Mutating a minibinder against a PqqD family protein

The target is a PqqD family protein, possibly a single domain of it: MTKLSRSSKIVVSKDVVSCDLGGETAMLDMKEGIYYGLNEMGTIIWEYIQEPITLQEIVDKILVEYEVDEETCFRDLVELVEEMSKNGLVKIS

The starting design is a 67-residue minibinder: MSDKEFIKELEEKIKDLPPEMQLFVIMAEYVRRNRREKYGLYGIEDMPPELQEFFRKKHKKFKEELQ

In silico complex, binder last:
């Protein structure tokens, strides 16, 4: 398993179609035919990763708008990105 | 609200939408009903059994219409 660092770059997979529906996101992996959803915070992250962006940049953006512990934010972000990567929803470089 | 009541309300909401949008709305409404404190990836298998069946029936109909 590739270890994610703050300098890792994340971008959405070209095989995923998504729609923001009132602050939640519904997603379809067109290659596998599998549907997923994201809550409000996941949706915000999904919007940030439409273009290549580092994990640290995502954390910085979240901290501007939300009162959360930086290390907790990074840990939770890594958890989500790993889950999305496992399911082919994002590319990591 | 019960899963059956949720599904009835959902069916009314989506009945006039294109099939592919119906599936997206079902997922989004499920996520909204089941908010989590954490960033989280939701899948169909996380849904209650009746909602999974409802989703899969709509998905099957959509697939048949594409063929």

All structures and effects on binding described here are computed predictions, not measurements.

The binder lays its second helix across the target's strands, where Phe24 and Met27 meet a patch around target Ala26 and Tyr35, and Arg32 pairs with target Glu24. The following loop puts Tyr39 and Leu41 against the target's helical side, while helix 3 brings Phe55 and His59 to target Tyr35. Each round mutates the baseline, meaning the best design so far. Residues belong to the binder unless labelled as the target's.

1. Leu41→Ile + Tyr42→Phe is predicted to be unfavorable for binding. The branched isoleucine trades target Leu89 for Leu80, while Phe42 keeps the backbone hydrogen bond to target Gly37 but loses target Leu38. The loop may be sensitive to side-chain shape, though this round cannot separate the two mutations. Both are dropped.

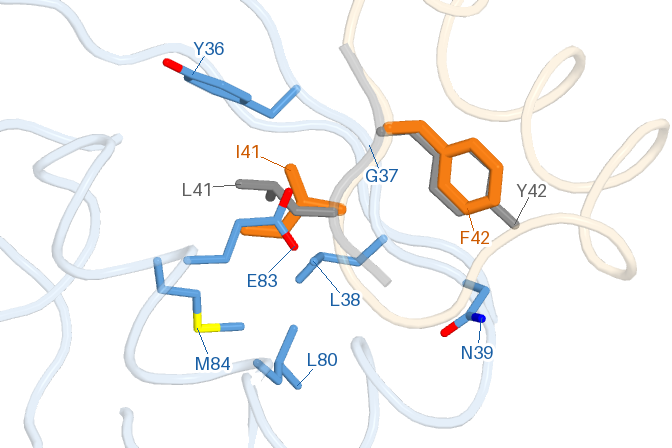
Leu41→Ile + Tyr42→Phe near target Tyr36, Gly37 and Leu80, with old side chains gray, new ones orange and target residues blue. The close-ups each come from a single predicted structure, whose polar contacts are dashed; the text goes by what most predictions agree on, which may be fewer bonds.

2. Phe24→Leu + Ala28→Pro is expected to be highly detrimental to binding. Phe24 originally spreads over target Val17, Cys19, Ala26, Met27, Leu28 and Tyr35, and Ala28 meets target Leu21. The variant cannot be placed reliably. Losing the ring and putting a proline inside helix 2 are both plausible causes.

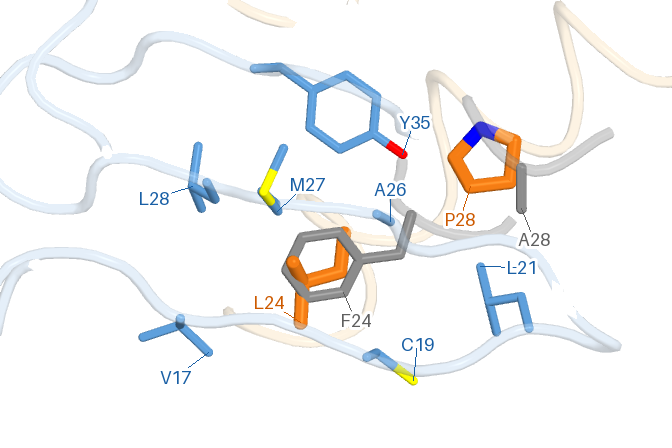
Phe24→Leu + Ala28→Pro with target Cys19, Leu21, Ala26 and Tyr35.

3. The modelled effect of Tyr39→Phe + Tyr42→Trp on binding is a reduction. Phe39 keeps the tyrosine's partners, including target Met41, Ile45 and Leu80. Trp42 retains the backbone bond to target Gly37 but shifts from target Leu38 to Asn39. That hints at an awkward fit for the larger ring, without clearing Phe39.

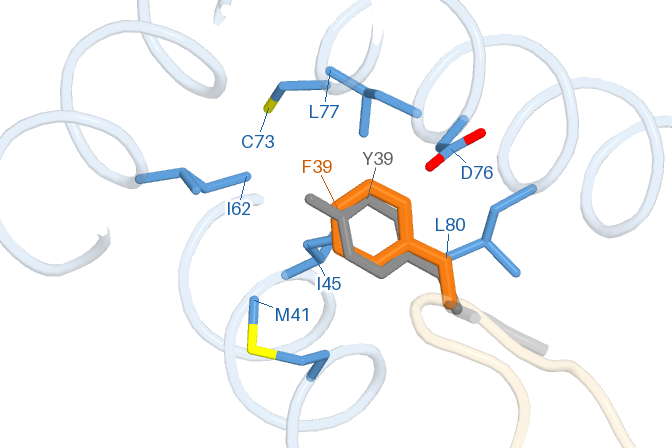
Tyr39→Phe among target Met41, Ile45, Leu77 and Leu80.

4. Predicted affinity after Leu23→Phe + His59→Val stands far below the baseline's. Both original residues lean against target Tyr35, from helices 2 and 3, and the variant has no dependable binding position. Enlarging one neighbor while shrinking the other may spoil the fit around that ring.

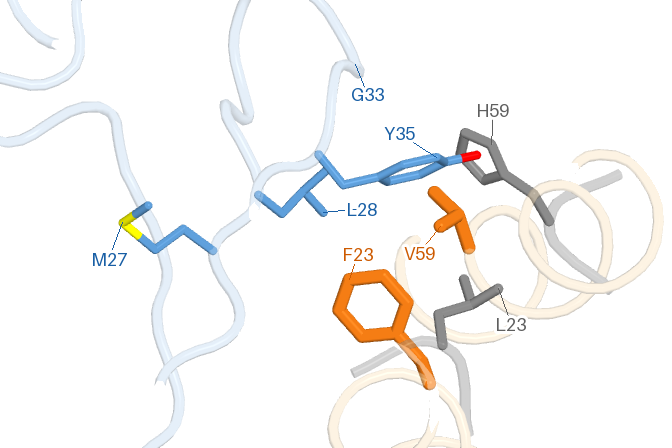
Leu23→Phe + His59→Val around target Gly33 and Tyr35.

5. Tyr30→Phe + Ile44→Val is predicted to be favorable for binding and becomes the baseline. Position 30, in helix 2, has no lasting target contact with either ring, and shortening loop residue 44 leaves it only grazing target Tyr35. The contacts don't explain the gain.

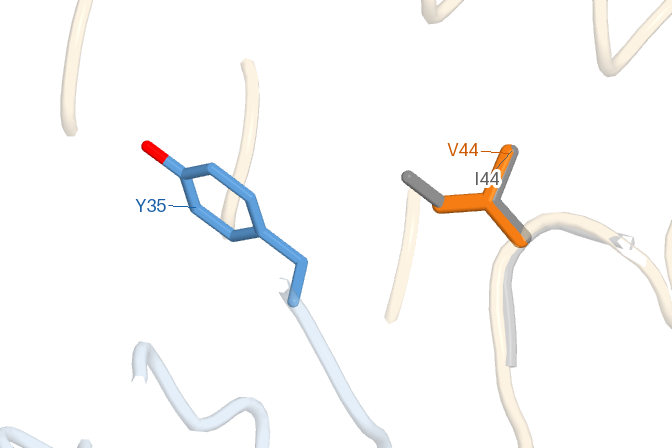
Ile44→Val beside target Tyr35.

6. Val31→Ala + Leu41→Ala + Phe62→Tyr is expected to harm binding severely. Val31 normally rests against target Glu24, Gly37 and Asn39, Leu41 fills the space by target Tyr36, Met84 and Leu89, and Phe62 just brushes target Tyr35. No convincing complex emerges, perhaps because the alanines remove too much nonpolar surface.

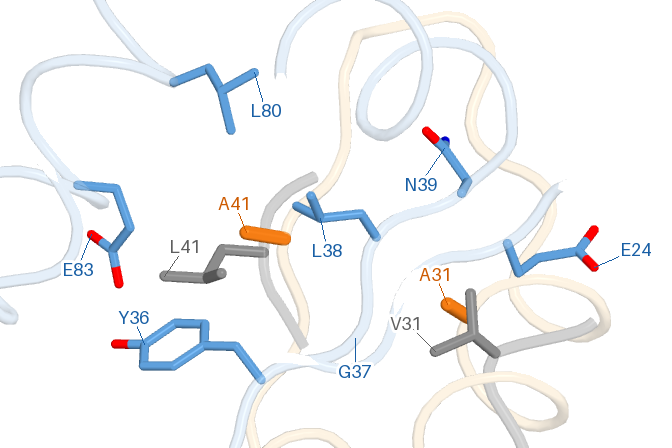
Val31→Ala + Leu41→Ala with target Glu24, Tyr36, Gly37 and Glu83.

7. The computed effect of Arg32→Lys + Gly40→Pro + Phe62→His on binding is about neutral, so the baseline stays. Lys32 still touches target Glu24 but lacks arginine's salt bridge and its hydrogen bond to the target Leu21 backbone. Pro40 adds a backbone bond to target Asn39, as Lys38 loses its own, and meets target Leu80. His62 makes no steady contact. Gains and losses may cancel.

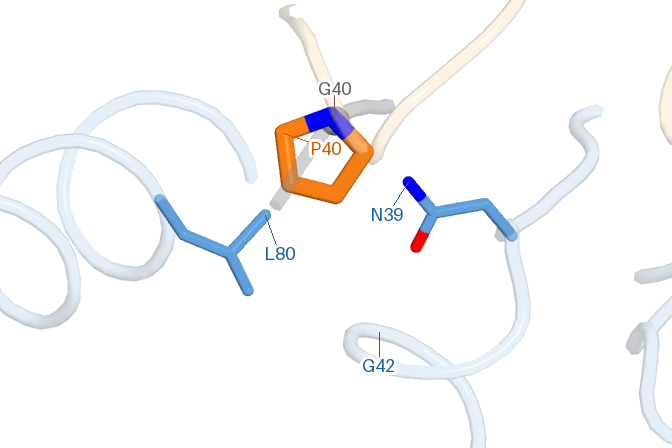
Gly40→Pro beside target Asn39, Gly42 and Leu80.

8. Modelled affinity after Phe24→Ile + Lys38→Leu falls well below the baseline's. Ile24 contacts target Cys19, Leu21 and Ala26 but gives up target Met27, Leu28 and Tyr35. In the loop, Leu38 exchanges salt bridges to target Asp76 and Glu79 for contact with target Met41. Both losses could matter, and a compact aliphatic side chain seems unable to cover the ring's patch.

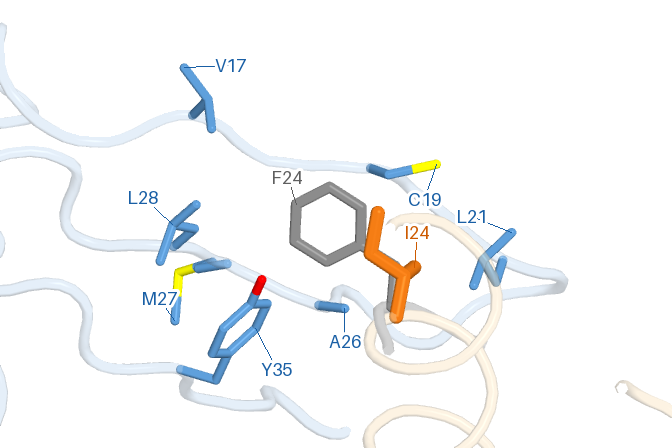
Phe24→Ile against target Cys19, Leu21, Ala26, Leu28 and Tyr35.

9. Lys38→Leu + Tyr39→Phe comes out unfavorable for predicted binding. Leu38 again forfeits the salt bridges, and Arg35 loses its pairing with target Glu24. Phe39's added reach to target Ile62 and new loop hydrogen bonds to target Asn39 apparently don't compensate. The milder drop than in round 8 suggests that replacing Phe24 contributes there.

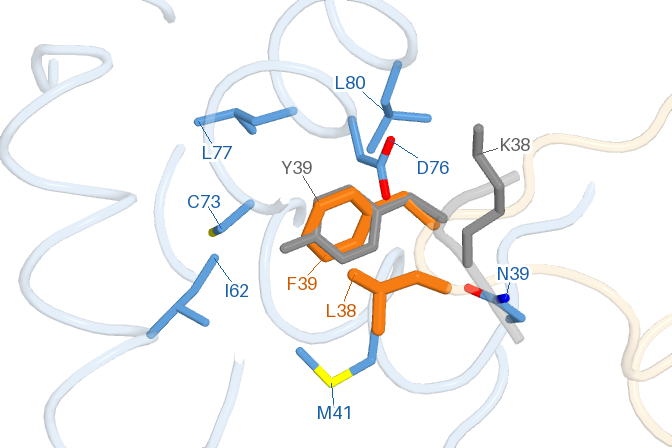
Lys38→Leu + Tyr39→Phe with target Asn39, Met41, Ile62 and Asp76.

10. Arg36→Tyr + Tyr39→Val is expected to be roughly neutral for binding and is not kept. Tyr36 gains a backbone hydrogen bond with target Asn39, while the smaller Val39 holds target Met41, Asp76 and Leu80 but releases target Ile45 and Leu77. An aromatic ring at 39 looks dispensable, at least in this pairing.

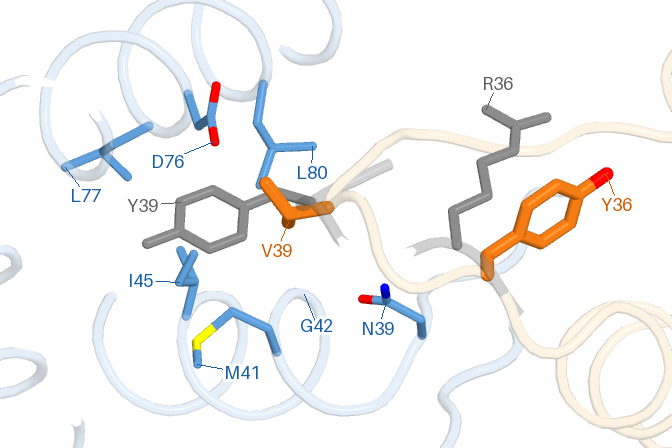
Arg36→Tyr + Tyr39→Val near target Asn39, Met41 and Leu80.

11. The predicted effect of Met27→Arg + Arg32→Phe on binding is a large reduction. Met27 ordinarily lies over target Ala26, Tyr35, Tyr36 and Gly37, with Arg32 bridging to target Glu24. The variant's placement is uncertain. Putting a charge on a largely nonpolar patch while removing one opposite an acid probably mismatches both sites.

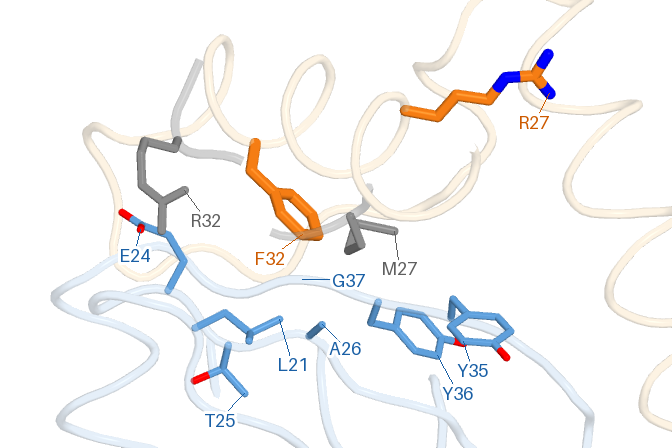
Met27→Arg + Arg32→Phe, laid onto the earlier design's pose, with target Glu24, Ala26 and Tyr35.

12. Computed affinity after Leu23→Tyr + Arg35→Gln + Tyr39→Phe stands far below the baseline's. Tyr23 still meets target Tyr35, and Phe39 keeps its neighbors and adds target Ile62. Gln35 loses the loop's salt bridges to target Glu24 and Glu40. The missing charge or extra bulk at 23 could be responsible, but neither is isolated.

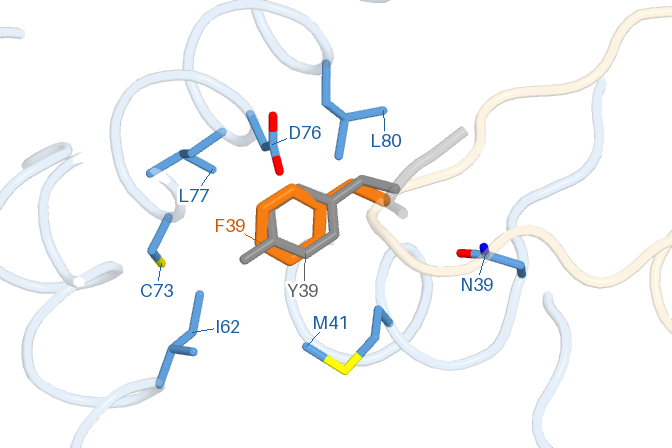
Tyr39→Phe among target Met41, Ile62, Leu77 and Leu80.

13. Val31→Ile + Arg32→Tyr + Leu41→Lys is strongly unfavorable for modelled binding, and no trustworthy arrangement is found. Tyrosine cannot reproduce Arg32's salt bridge to target Glu24, and isoleucine adds bulk where Val31 meets target Gly37. Lysine brings a charge to leucine's site by target Met84 and Leu89, where burying it would probably be costly.

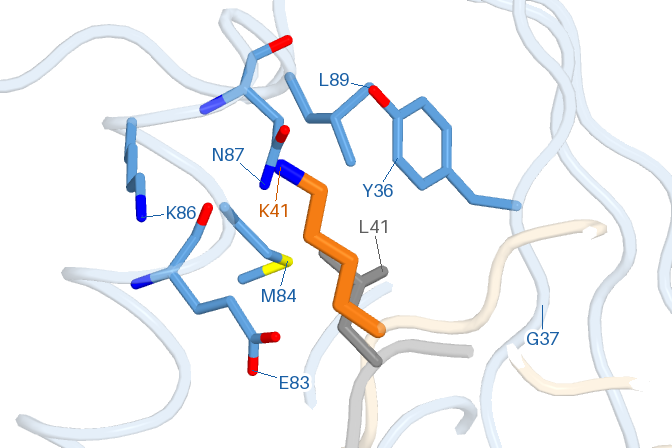
Leu41→Lys, overlaid on the earlier design's pose, near target Tyr36, Met84 and Leu89.

14. Tyr39→Met + Gly43→Asp is expected to leave binding about unchanged and is not carried forward. Flexible, nonpolar methionine reaches the same target residues as tyrosine. Asp43 settles against target Tyr36, whereas glycine only skimmed target Tyr35, and Gly40 gains hydrogen bonding to target Asn39. The additions bring no evident net benefit.

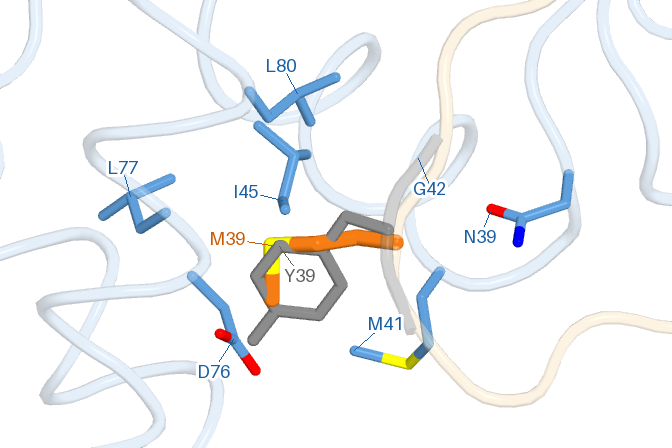
Tyr39→Met with target Met41, Ile45, Asp76 and Leu80.

15. The computed effect of Val31→Ile + Arg35→Met + Leu41→Phe is a steep reduction in binding. Ile31 adds target Leu38, and Phe41 spreads to target Met27, Leu38, Leu80 and Asn87. Meanwhile, Met35 loses arginine's salt bridges and Lys38 parts from target Glu79. Wider contact need not mean better fit: crowding or lost charge pairing may outweigh it.

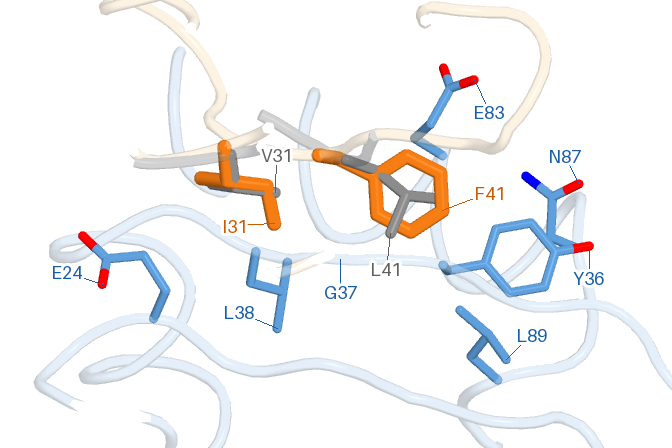
Val31→Ile + Leu41→Phe with target Glu24, Tyr36, Leu38 and Asn87.

16. Predicted affinity after Leu23→Gln + Met27→Ala + Phe55→Trp sits far beneath the baseline's. All three original side chains touch target Tyr35, and the variant finds no well-defined position. Making one polar, truncating another and enlarging the third plausibly dismantles the nonpolar cradle around that ring.

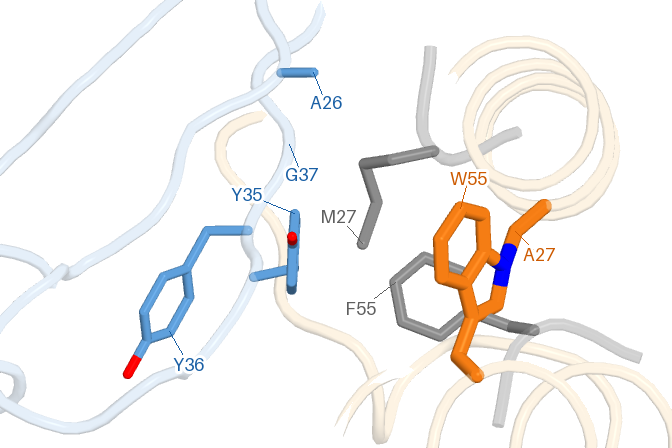
Met27→Ala + Phe55→Trp, laid onto the earlier design's pose, by target Ala26, Tyr35 and Tyr36.

17. Pro18→Ser + Tyr42→Phe is predicted to be about neutral for binding, leaving the baseline in place. Loop position 18 has no steady target contact either way, and Phe42 preserves both packing and the backbone bond at target Gly37. The hydroxyl seems unnecessary, which makes Leu41→Ile the likelier culprit in round 1.

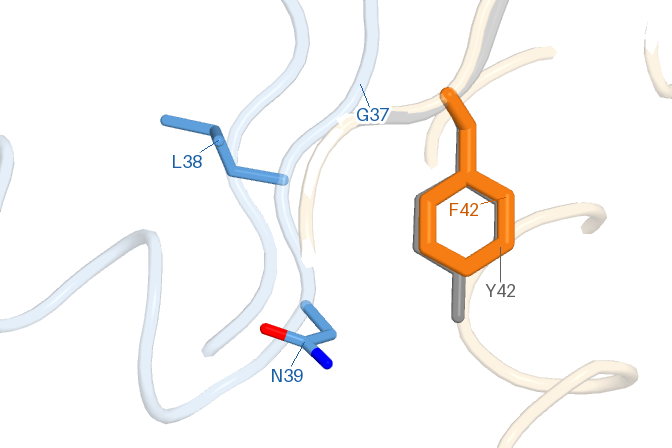
Tyr42→Phe beside target Gly37, Leu38 and Asn39.

18. Tyr39→Lys + His59→Glu + Lys63→Leu is expected to benefit binding and becomes the baseline. Lys39 leaves tyrosine's mostly nonpolar site for a salt bridge to target Glu83 and a backbone hydrogen bond with target Asn39. Gly40 also bonds to that asparagine, while Lys38 loses its links to target Asn39 and Glu79, and Arg35 its bridge to target Glu24. In helix 3, Glu59 only grazes target Gly33 and Tyr35, and position 63 stays out of contact. The rearranged loop is an attractive explanation, but no single mutation can take the credit.

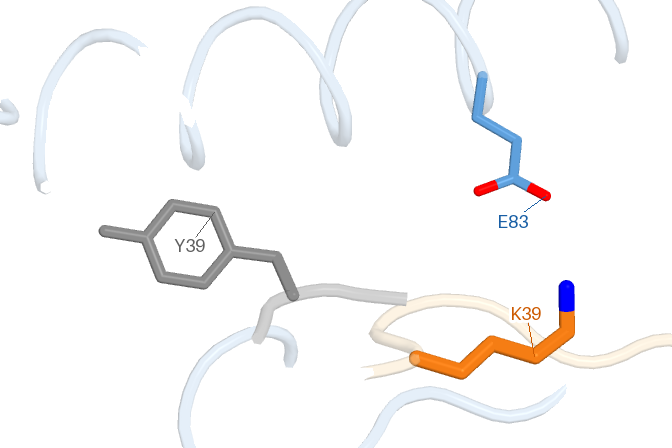
Tyr39→Lys and target Glu83, with the old binder laid onto the new pose.

19. The modelled effect of Met27→Val + Leu41→Lys + Glu59→Tyr on binding is a large reduction, with no reliable complex to inspect. Valine lacks methionine's reach across the target's strands, lysine again puts charge at the site by target Met84 and Leu89, and tyrosine adds bulk near target Tyr35. Any of these could contribute, and none is kept.

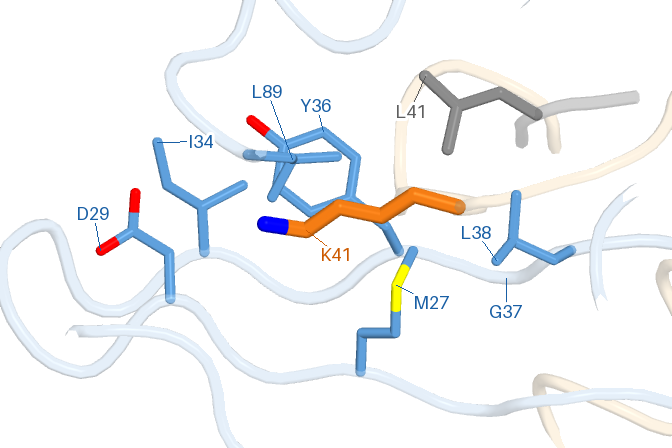
Leu41→Lys, overlaid on the earlier design's pose, near target Tyr36, Leu38 and Leu89.

The best design comes from round 18 and carries Tyr30→Phe + Tyr39→Lys + Ile44→Val + His59→Glu + Lys63→Leu. Its interface is confidently modelled, and its predicted binding is far better than the start's.

Its sequence is: MSDKEFIKELEEKIKDLPPEMQLFVIMAEFVRRNRREKKGLYGVEDMPPELQEFFRKKEKKFLEELQ

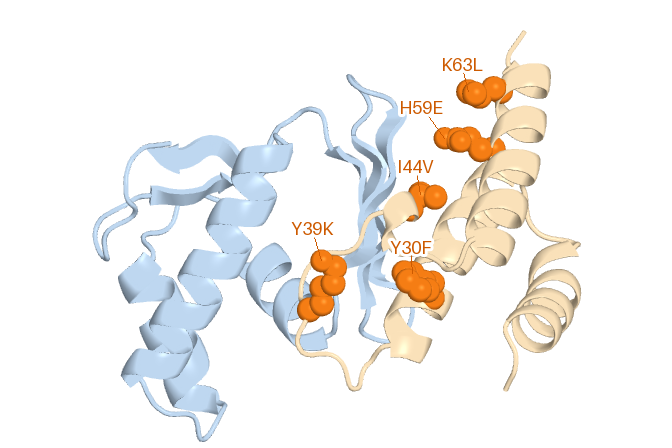
The final complex, with the target pale blue, the binder pale orange and side chains that differ from the start as orange spheres.

For this target, the predictions favor a closely fitted nonpolar helix face over the strands around target Ala26 and Tyr35: an aromatic ring at 24, a long uncharged side chain at 27, leucine at 23 and small residues at 28 and 31, supported by Phe55. In the loop they favor leucine at 41, against target Tyr36, Met84 and Leu89. Every variant that changes one of these fares worse, although always alongside other mutations, so the individual preferences are inferences.

Around that core, the favored design makes backbone hydrogen bonds from positions 40 and 42 to target Asn39 and Gly37, and sets Arg32 and Lys39 opposite target Glu24 and Glu83. There is more freedom here, since valine or methionine at 39, lysine at 32 and phenylalanine at 42 all appear in neutral variants. The predictions argue against proline within helix 2, charge or altered size at 27 and 41, and uncharged replacements at 35 and 38, even in variants that touch more of the target.